# Fitting a nanobody to F-actin-capping protein subunit alpha

This site on Arabidopsis thaliana F-actin-capping protein subunit alpha poses a mixed chemical problem. Its strands and helices present nonpolar side chains beside charged ones, so a binder must cover greasy surface without leaving buried polar groups unpaired. All structures and outcomes here are computed rather than measured.

Target sequence: MADEEDELLETELSYDQKKEIAKWFFLNAPAGEINYVAKDLKAVLSDEEVYNEAAMEAFPVYNKTHMICLEMPSGAGDVIVSSYSEINENEYLDPRTAQVAIVDHVKQICTKVRPANDEELPSLYIEEYRYALDAEIQRYVSESYPKGMSAVNCVKGKDNEGPGSDFELVVIITAMRLSPQNFCNGSWRSVWNIDFQDESQVLDIKGKLQVGAHYFEEGNVELDAKKDFQDSTIFQSADDCAIAIANIIRHHETEYLASLEVAYSKLPDNTFKDLRRKLPVTRTLFPWQNTLQFSLTREVEKELGLGK

Starting nanobody sequence: ELQLVESGGGLVQAGGSLTVSCAASGFVFSTHAMAWSRQAPGKERELVATITSGGDTYYADTVKGRFTISRDNAKNTLYLQMNSLKPEDTAMYYCAASQPLFYIIEMGWSYDYWGQGTQVTVSG

A model of the two together, with the target as the first chain:
């Protein structure tokens, strides 16, 4: 009696279980694809309240994790949604224009802007360093990343008014391309923390680089490559620091791209054979452990199950 | 302004050799992947050979062993040495370039920039 009723109850998911499953699908959407996931979930979920609550909880996390770029109204440029620009859940600083973007996360739009308060901006002393670095990073990104976006935020010590105190700047670089004609979507995110240390007169530089790729010609293969870097330079004028930091970033990112290129050139024929329709790949097994980490959602299935 | 200008095309006898070149400007040549494609009359464009920024090369089966792609980063110039030419190699040959990030991710299938082409005609 109780076991039969427990079995019937066990076949139905609770409200909270359905919500957590929906959130999982949103949060695991590939870069740039959350709205495709949203469309599918809307079609499958009969309970609109579950969908709406899951979306409201997941989209803010997804948007900050992927550092999405939103166009600000009235031609004010773009803002990058990140934890480094976050004023509160729905407000994100654009340090380049000294504006705060008000964001609807679920719609992925900037609805309006307001001027930043003085407390939300770095001091004029730090702003000299932030501005100079932002200019050098914009130049680098325009040369190196198609439709790439960047931002430089002050994340620590913003109230420092002159020499004698430490502060921290963060450089964000993001680029994404959806290429359905080639059955792939790709993304780049890099984050560089620059710790300006007044006592030692050293800049400590830490980088986190991430490449995402989603291949969907005959299944789903997701690649997620990550790399960390550490470097340093001397604490100089704002202009000299900007040049040195940008050169360090360019060096590491270019070197990583070269290593990624080598790794891709050695892909096994049976993994991506049809993606190289005109040129054959070698039959050498790819040493993924050297340069790439990836999520294998469909690659193993493709390798084992369905030839073309 | 980014430009790719091909030269060196012409008429050649079957079994002969020809080198085409491509002068590049307006971007950092050494960091870009480069390629040669060709289009014969009435046919779709075909990727012939590619060369990565690091110098690794790939060839279409139809030209493998006969064609050699190379680059000179000091001169911002791409080359295609074509040996043992056949009548079916007759085509307009195009130089192409791709930004490194998405070239890698898209595995050599996408090129951002194209030249005007140079004609190669193989007779006999």
């Amino acid at each position: 009696m109780a076991d039969e009723e427990d079995e019937l109850l066990e076949t139905e998911l609770s409200y909270d279980q359905k919500k957590e499953i929906a959130k999982w699908f949103f949060l695991n959407a590939p870069a740039g694809e959350i709205n495709y996931v949203a469309k599918d979930l809307k079609a499958v979920l009969s309970d609109e309240e579950v969908y709406n609550e899951a979306a409201m909880e997941a989209f803010p996390v997804y948007n900050k994790t992927h550092m999405i770029c939103l166009e600000m109204p009235s031609g004010a440029g773009d803002v990058i949604v990140s934890s480094y620009s976050e004023i509160n859940e729905n407000e994100y600083l654009d340090p380049r224009t000294a504006q705060v973007a008000i964001v609807d996360h679920v719609k992925q739009i900037c609805t309006k802007v307001r001027p930043a308060n003085d407390e939300e901006l770095p001091s004029l002393y730090i702003e000299e360093y932030r501005y100079a670095l932002d200019a050098e990073i914009q130049r680098y990104v325009s040369e190196s990343y198609p439709k790439g976006m960047s931002a430089v935020n002050c994340v620590k010590g913003k109230d420092n008014e002159g020499p004698g105190s430490d502060f921290e700047l963060v450089v964000i670089i993001t680029a994404m391309r959806l290429s359905p004609q080639n059955f792939c979507n790709g993304s780049w995110r890099s984050v560089w923390n620059i710790d300006f240390q007044d006592e030692s007169q050293v800049l400590d530089i830490k980088g986190k680089l991430q490449v995402g790729a989603h291949y969907f010609e005959e299944g789903n293969v997701e690649l997620d490559a990550k790399k960390d870097f550490q470097d340093s330079t001397i604490f100089q004028s704002a202009d000299d620091c900007a040049i040195a930091i940008a050169n360090i970033i360019r060096h590491h990112e270019t070197e990583y791209l070269a290593s990624l290129e080598v790794a891709y050139s050695k892909l096994p024929d049976n993994t991506f054979k049809d993606l190289r329709r005109k040129l054959p790949v070698t039959r050498t097994l790819f040493p993924w452990q050297n340069t790439l980490q990836f999520s294998l959602t469909r690659e193993v299935e493709k390798e084992l199950g369905l030839g073309k | 302004e980014l430009q790719l200008v091909e030269s060196g095309g012409g008429l050649v006898q079957a079994g002969g050799s020809l080198t085409v070149s491509c002068a590049a400007s307006g971007f950092v040549f050494s960091t870009h992947a480069m390629a040669w494609s060709r289009q014969a009359p009435g046919k779709e464009r075909e990727l012939v050979a590619t060369i990565t920024s690091g110098g690794d090369t790939y060839y279409a089966d139809t030209v493998k062993g006969r064609f050699t792609i190379s680059r000179d980063n000091a001169k911002n110039t791409l080359y295609l040495q074509m040996n043992s030419l056949k009548p079916e190699d007759t085509a307009m040959y195009y130089c192409a370039a791709s930004q490194p990030l998405f070239y890698i991710i898209e595995m050599g299938w996408s090129y951002d920039y194209w030249g005007q082409g140079t004609q190669v005609t193989v007779s006999g």

Numbering runs sequentially along each chain, not by an antibody scheme. Each round mutates the current lead, the best design so far, and is judged against it.

## The CDR3 loop and neighbouring CDR1

Q: Up, down or flat: how does F102L with E106Y affect predicted binding?

A: Down, by a large margin. In the starting binder, Phe102 rests on target Pro146, Ala175, Met176, Arg177 and Gly186. Binder Glu106 forms a salt bridge with target Arg177, hydrogen-bonds to Ser179 and Asn182, and touches Cys184. The variant cannot be placed reliably, so its contacts are unknown. Losing the carboxylate is a plausible cause, but the two mutations are not separated. The starting design remains the current lead.

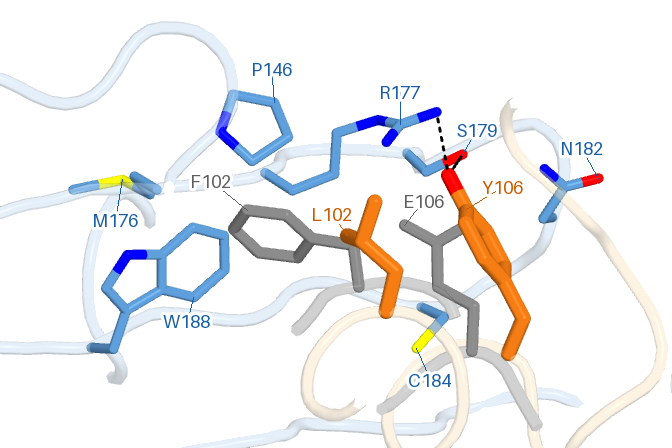
F102L and E106Y near target Met176, Arg177, Ser179 and Asn182, with old side chains gray, new ones orange and target residues blue. Each close-up shows one of several predicted models, with close polar atoms joined by dashes; only those that persist from model to model count as bonds in the text.

Q: How would you characterise the impact of H32Y with W109R on the bound state?

A: The modelled bound state is stabilised. Binder His32 has no consistent partner, whereas Tyr32 hydrogen-bonds to the backbone of target Glu143. Binder Trp109 only grazes the target, whereas Arg109 lies against target Asn182 and hydrogen-bonds to its backbone. Either new bond could contribute, and both mutations are carried forward.

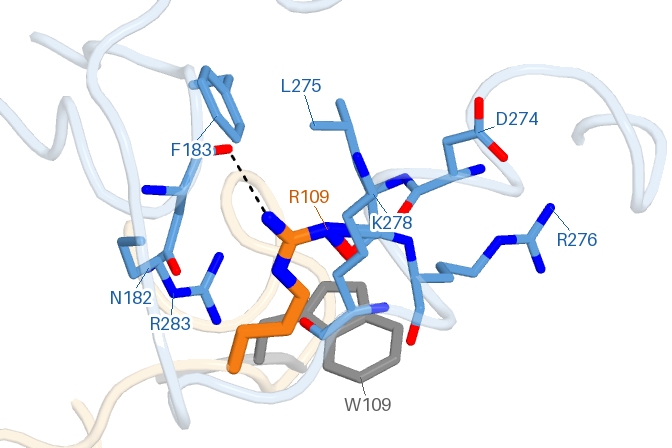
W109R near target Asn182, Phe183, Arg276 and Lys278.

Q: In deciding what to keep, should we expect I104V to bind worse than the current lead?

A: Yes, it is predicted to bind slightly worse. Binder Ile104 spans Leu260, Glu261 and Tyr264 on a target helix, while valine, one carbon smaller, reaches only Tyr264. Thinner coverage probably explains the dip, despite a new hydrogen bond from binder Tyr58 to target Arg276. Isoleucine stays.

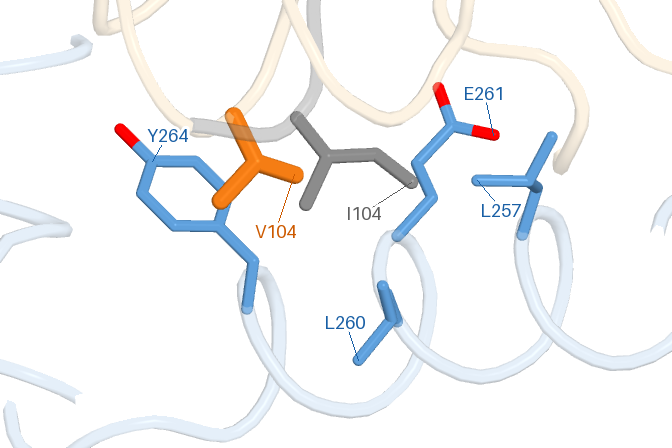
I104V beside target Leu257, Leu260, Glu261 and Tyr264.

Q: Would you expect V28S to destabilise the complex?

A: No, the complex is predicted to be stabilised. Binder Val28 skims target Arg250, and Ser28 makes only glancing contact with Arg250 and Glu143. A small polar group may suit this charged rim, though the contacts do not explain the gain. V28S joins the current lead.

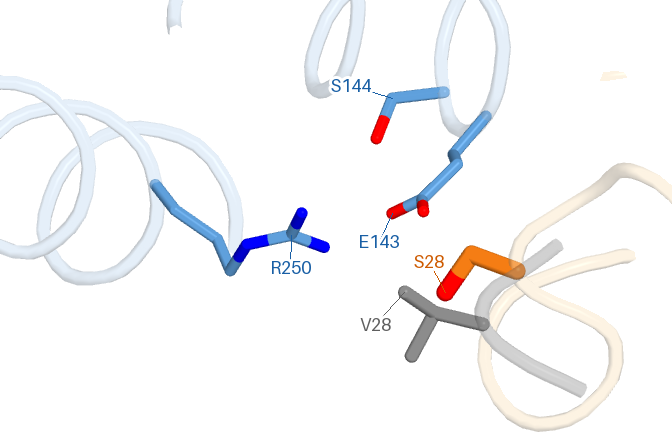
V28S near target Glu143, Ser144 and Arg250.

## Between the target's Pro146 loop and its helix

Q: Which label fits Q99T: beneficial, detrimental or neutral?

A: Neutral, by prediction. Binder Gln99 touches target Tyr145 and Pro146, and threonine keeps only Pro146. The binder shifts, so that its Leu101 trades target Val211 for Tyr145, and its Phe102 trades Ala175 and Met176 for Pro146. These exchanges seem to cancel, and the mutation is not kept.

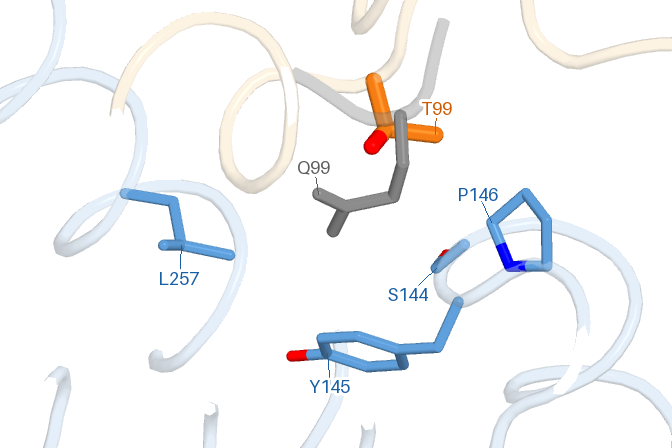
Q99T beside target Ser144, Tyr145, Pro146 and Leu257.

Q: Up, down or flat: what does I104N do to predicted binding?

A: Sharply down. Binder Ile104 covers target Leu260, Glu261 and Tyr264, but with asparagine no dependable bound arrangement emerges. An amide is costly to strip of water and probably finds little compensation on this largely nonpolar patch. Taken with the valine result, this suggests that polarity costs more here than a small loss of bulk. The current lead is unchanged.

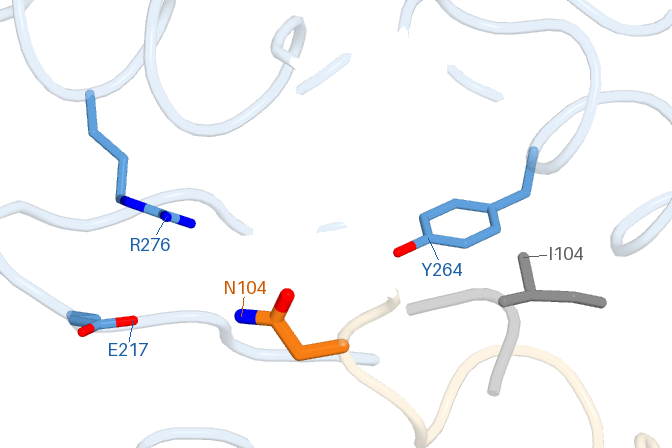
I104N, with the old binder laid onto the new pose, near target Glu217, Tyr264 and Arg276.

Q: What is the impact of Q99A on the bound state?

A: The computed bound state is stabilised. Like threonine, binder Ala99 keeps target Pro146 and gives up Tyr145, which binder Leu101 now touches. That handover also occurs with Q99T, so it cannot be the whole explanation. Perhaps a lone methyl group fits without the shift that accompanies branched threonine. Q99A is carried forward.

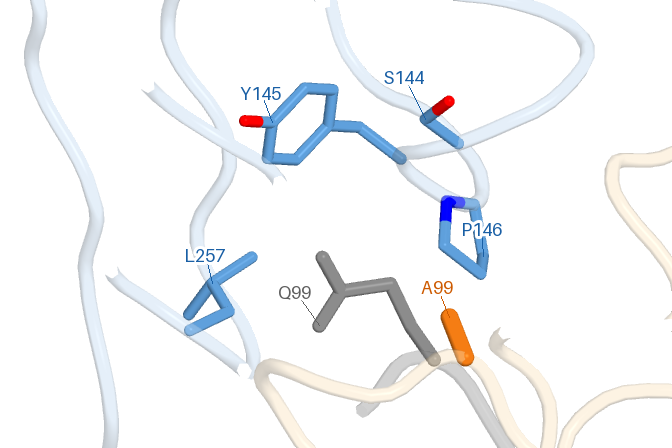
Q99A beside target Ser144, Tyr145, Pro146 and Leu257.

## The target's strands and their edge

Q: Should the L101I variant bind worse than the current lead?

A: No, it is expected to bind about the same. Binder Leu101 sits against target Tyr145, Trp188 and Leu257, and isoleucine exchanges Tyr145 for Val211. Elsewhere, binder Thr52 gains a hydrogen bond to target Glu261, while binder Arg109 loses its bond to Asn182. The patch appears to accept either isomer, and leucine stays.

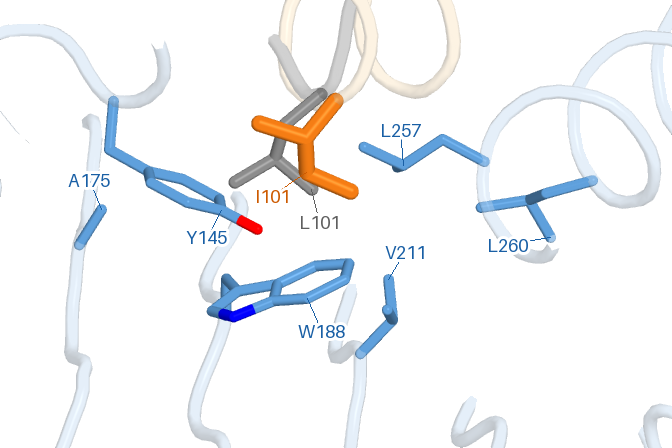
L101I among target Tyr145, Trp188, Val211 and Leu257.

Q: Would you expect I105V to destabilise the complex?

A: No, predicted stability stays about the same. Binder Ile105 contacts target Gly186 and Val211, and its backbone hydrogen-bonds to Tyr215. Valine loses that packing but keeps the bond, which may matter more than the extra carbon. Other contacts come and go, and the mutation is not adopted.

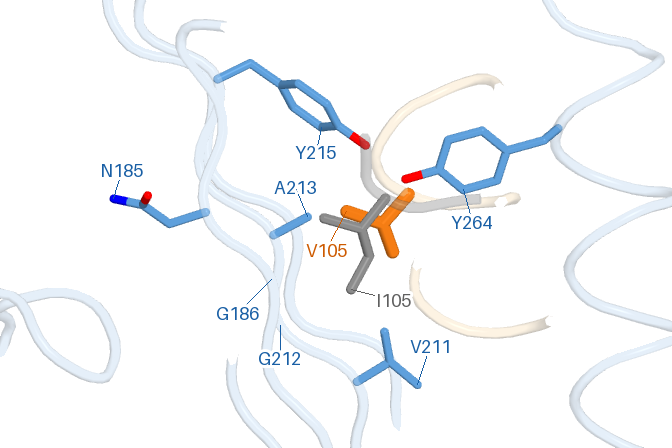
I105V near target Gly186, Val211, Ala213 and Tyr215.

Q: Is F102S best labelled beneficial, detrimental or neutral?

A: Neutral, as modelled. Binder Phe102 covers target Ala175, Met176, Arg177 and Gly186, whereas serine touches only Arg177. New contacts may compensate: binder Thr31 meets target Thr254, binder Pro100 meets Leu257, and binder Leu101 moves onto Ala175. The phenyl ring thus seems dispensable, but the current lead does not change.

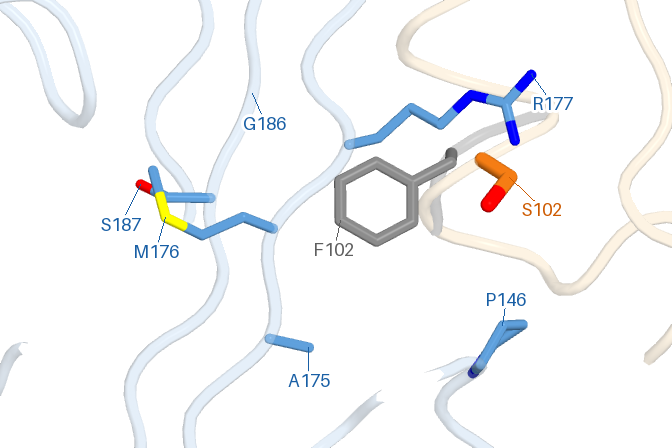
F102S beside target Ala175, Met176, Arg177 and Gly186.

Q: Up, down or flat: how does F102W affect predicted binding?

A: Up. Binder Trp102 keeps all of phenylalanine's partners and also reaches target Pro146, while binder Ile104 picks up target Leu257. The broader indole plausibly covers more of the strand surface, where small Ala175 and Gly186 leave room. A position can therefore tolerate a small residue and still reward a larger one. F102W enters the current lead.

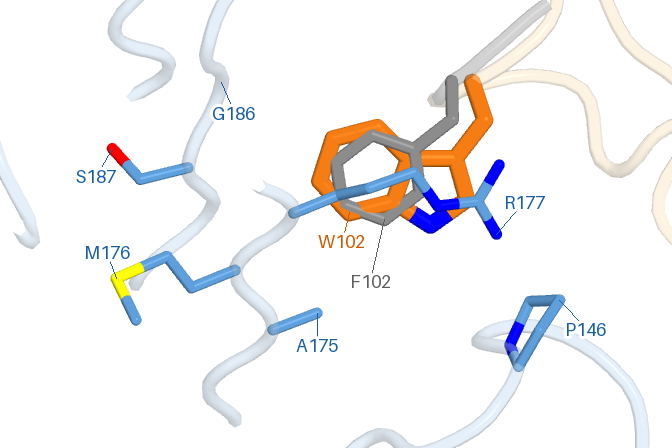
F102W beside target Pro146, Ala175, Met176, Arg177 and Gly186.

Q: How would you characterise the impact of S53H with W102D on the bound state?

A: The modelled bound state is slightly destabilised. Binder Asp102 forms a salt bridge with target Arg177 but loses tryptophan's other partners. Binder Ser53 hydrogen-bonds to target Glu261, while His53 does so through its backbone and also touches Ala258. The binder shifts, and its Leu101 leaves target Tyr145 and Leu257. Lost packing may outweigh the new charge pair, though neither mutation can be blamed alone. Neither is kept.

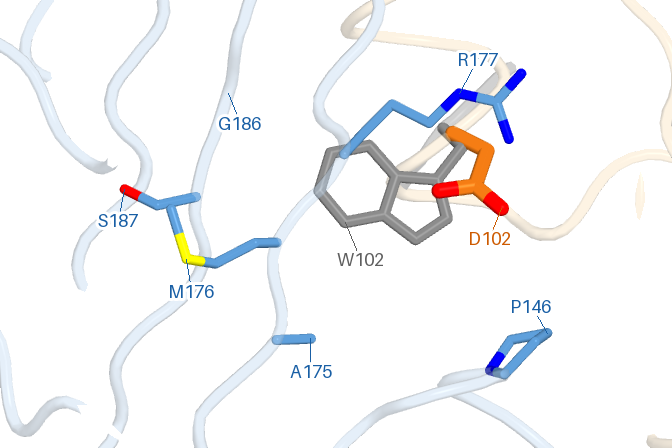
W102D beside target Pro146, Ala175, Met176 and Arg177.

Q: Should we expect R109N to bind worse than the current lead?

A: No, predicted binding is about the same. Binder Arg109 hydrogen-bonds to the backbone of target Asn182, a residue that Asn109 merely brushes. That bond may be worth little, or new contacts may offset it, such as binder Tyr32 against target Glu143 and binder Leu101 against Val211. Arginine stays.

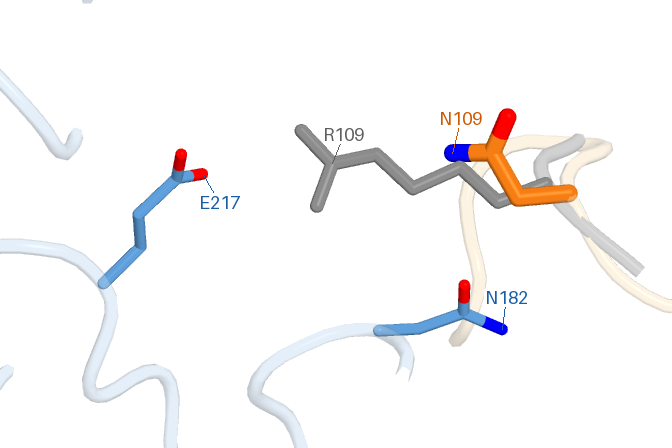
R109N near target Asn182 and Glu217.

Q: With binder Trp102 now in place, would you expect L101I to destabilise the complex?

A: No, computed stability is essentially unchanged. Binder Ile101 keeps leucine's contacts with target Tyr145, Trp188 and Leu257 and adds Val211, and binder Thr52 again hydrogen-bonds to target Glu261. The added contacts bring no clear gain, suggesting that leucine already fills the space adequately. It is retained.

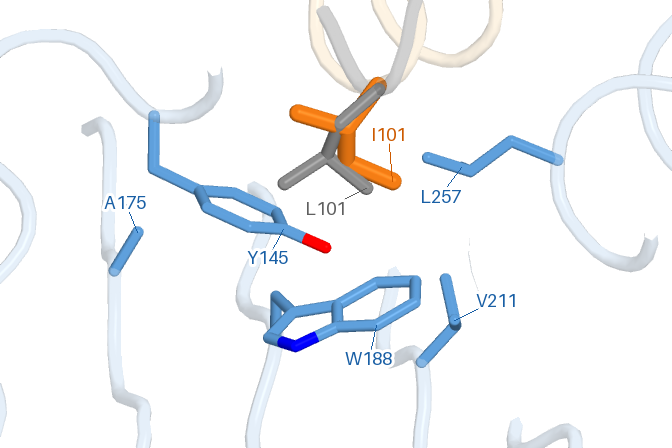
L101I among target Tyr145, Ala175, Trp188, Val211 and Leu257.

## The whole interface

The best design carries V28S, H32Y, Q99A, F102W and W109R, and is predicted to bind far better than the starting nanobody.

Its sequence: ELQLVESGGGLVQAGGSLTVSCAASGFSFSTYAMAWSRQAPGKERELVATITSGGDTYYADTVKGRFTISRDNAKNTLYLQMNSLKPEDTAMYYCAASAPLWYIIEMGRSYDYWGQGTQVTVSG

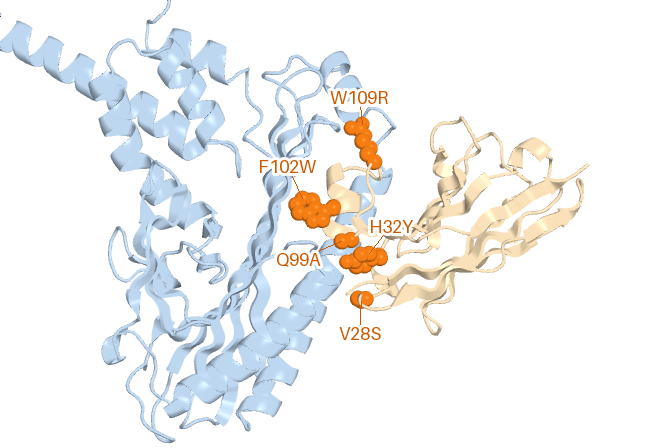
The whole final complex, with the target pale blue, the binder pale orange and side chains that differ from the start as orange spheres.

The predictions favor an interface carried by CDR3. They prefer isoleucine at binder position 104, against the target helix, and tryptophan at 102, across the strands. Position 101 accepts leucine or isoleucine. Position 105 accepts isoleucine or valine, both keeping the backbone bond to target Tyr215. Binder Met107 rests on target Tyr215 and Phe272, and binder Glu106 and Asp112 pair with target Arg177, although none of these is varied alone.

Around that core, the predictions favor alanine at binder position 99, serine at 28, and Tyr32 together with Arg109, with asparagine serving about as well at 109. The changes to avoid most are a polar amide at 104 and the F102L and E106Y pair. Valine at 104 and the S53H and W102D pair carry smaller predicted costs.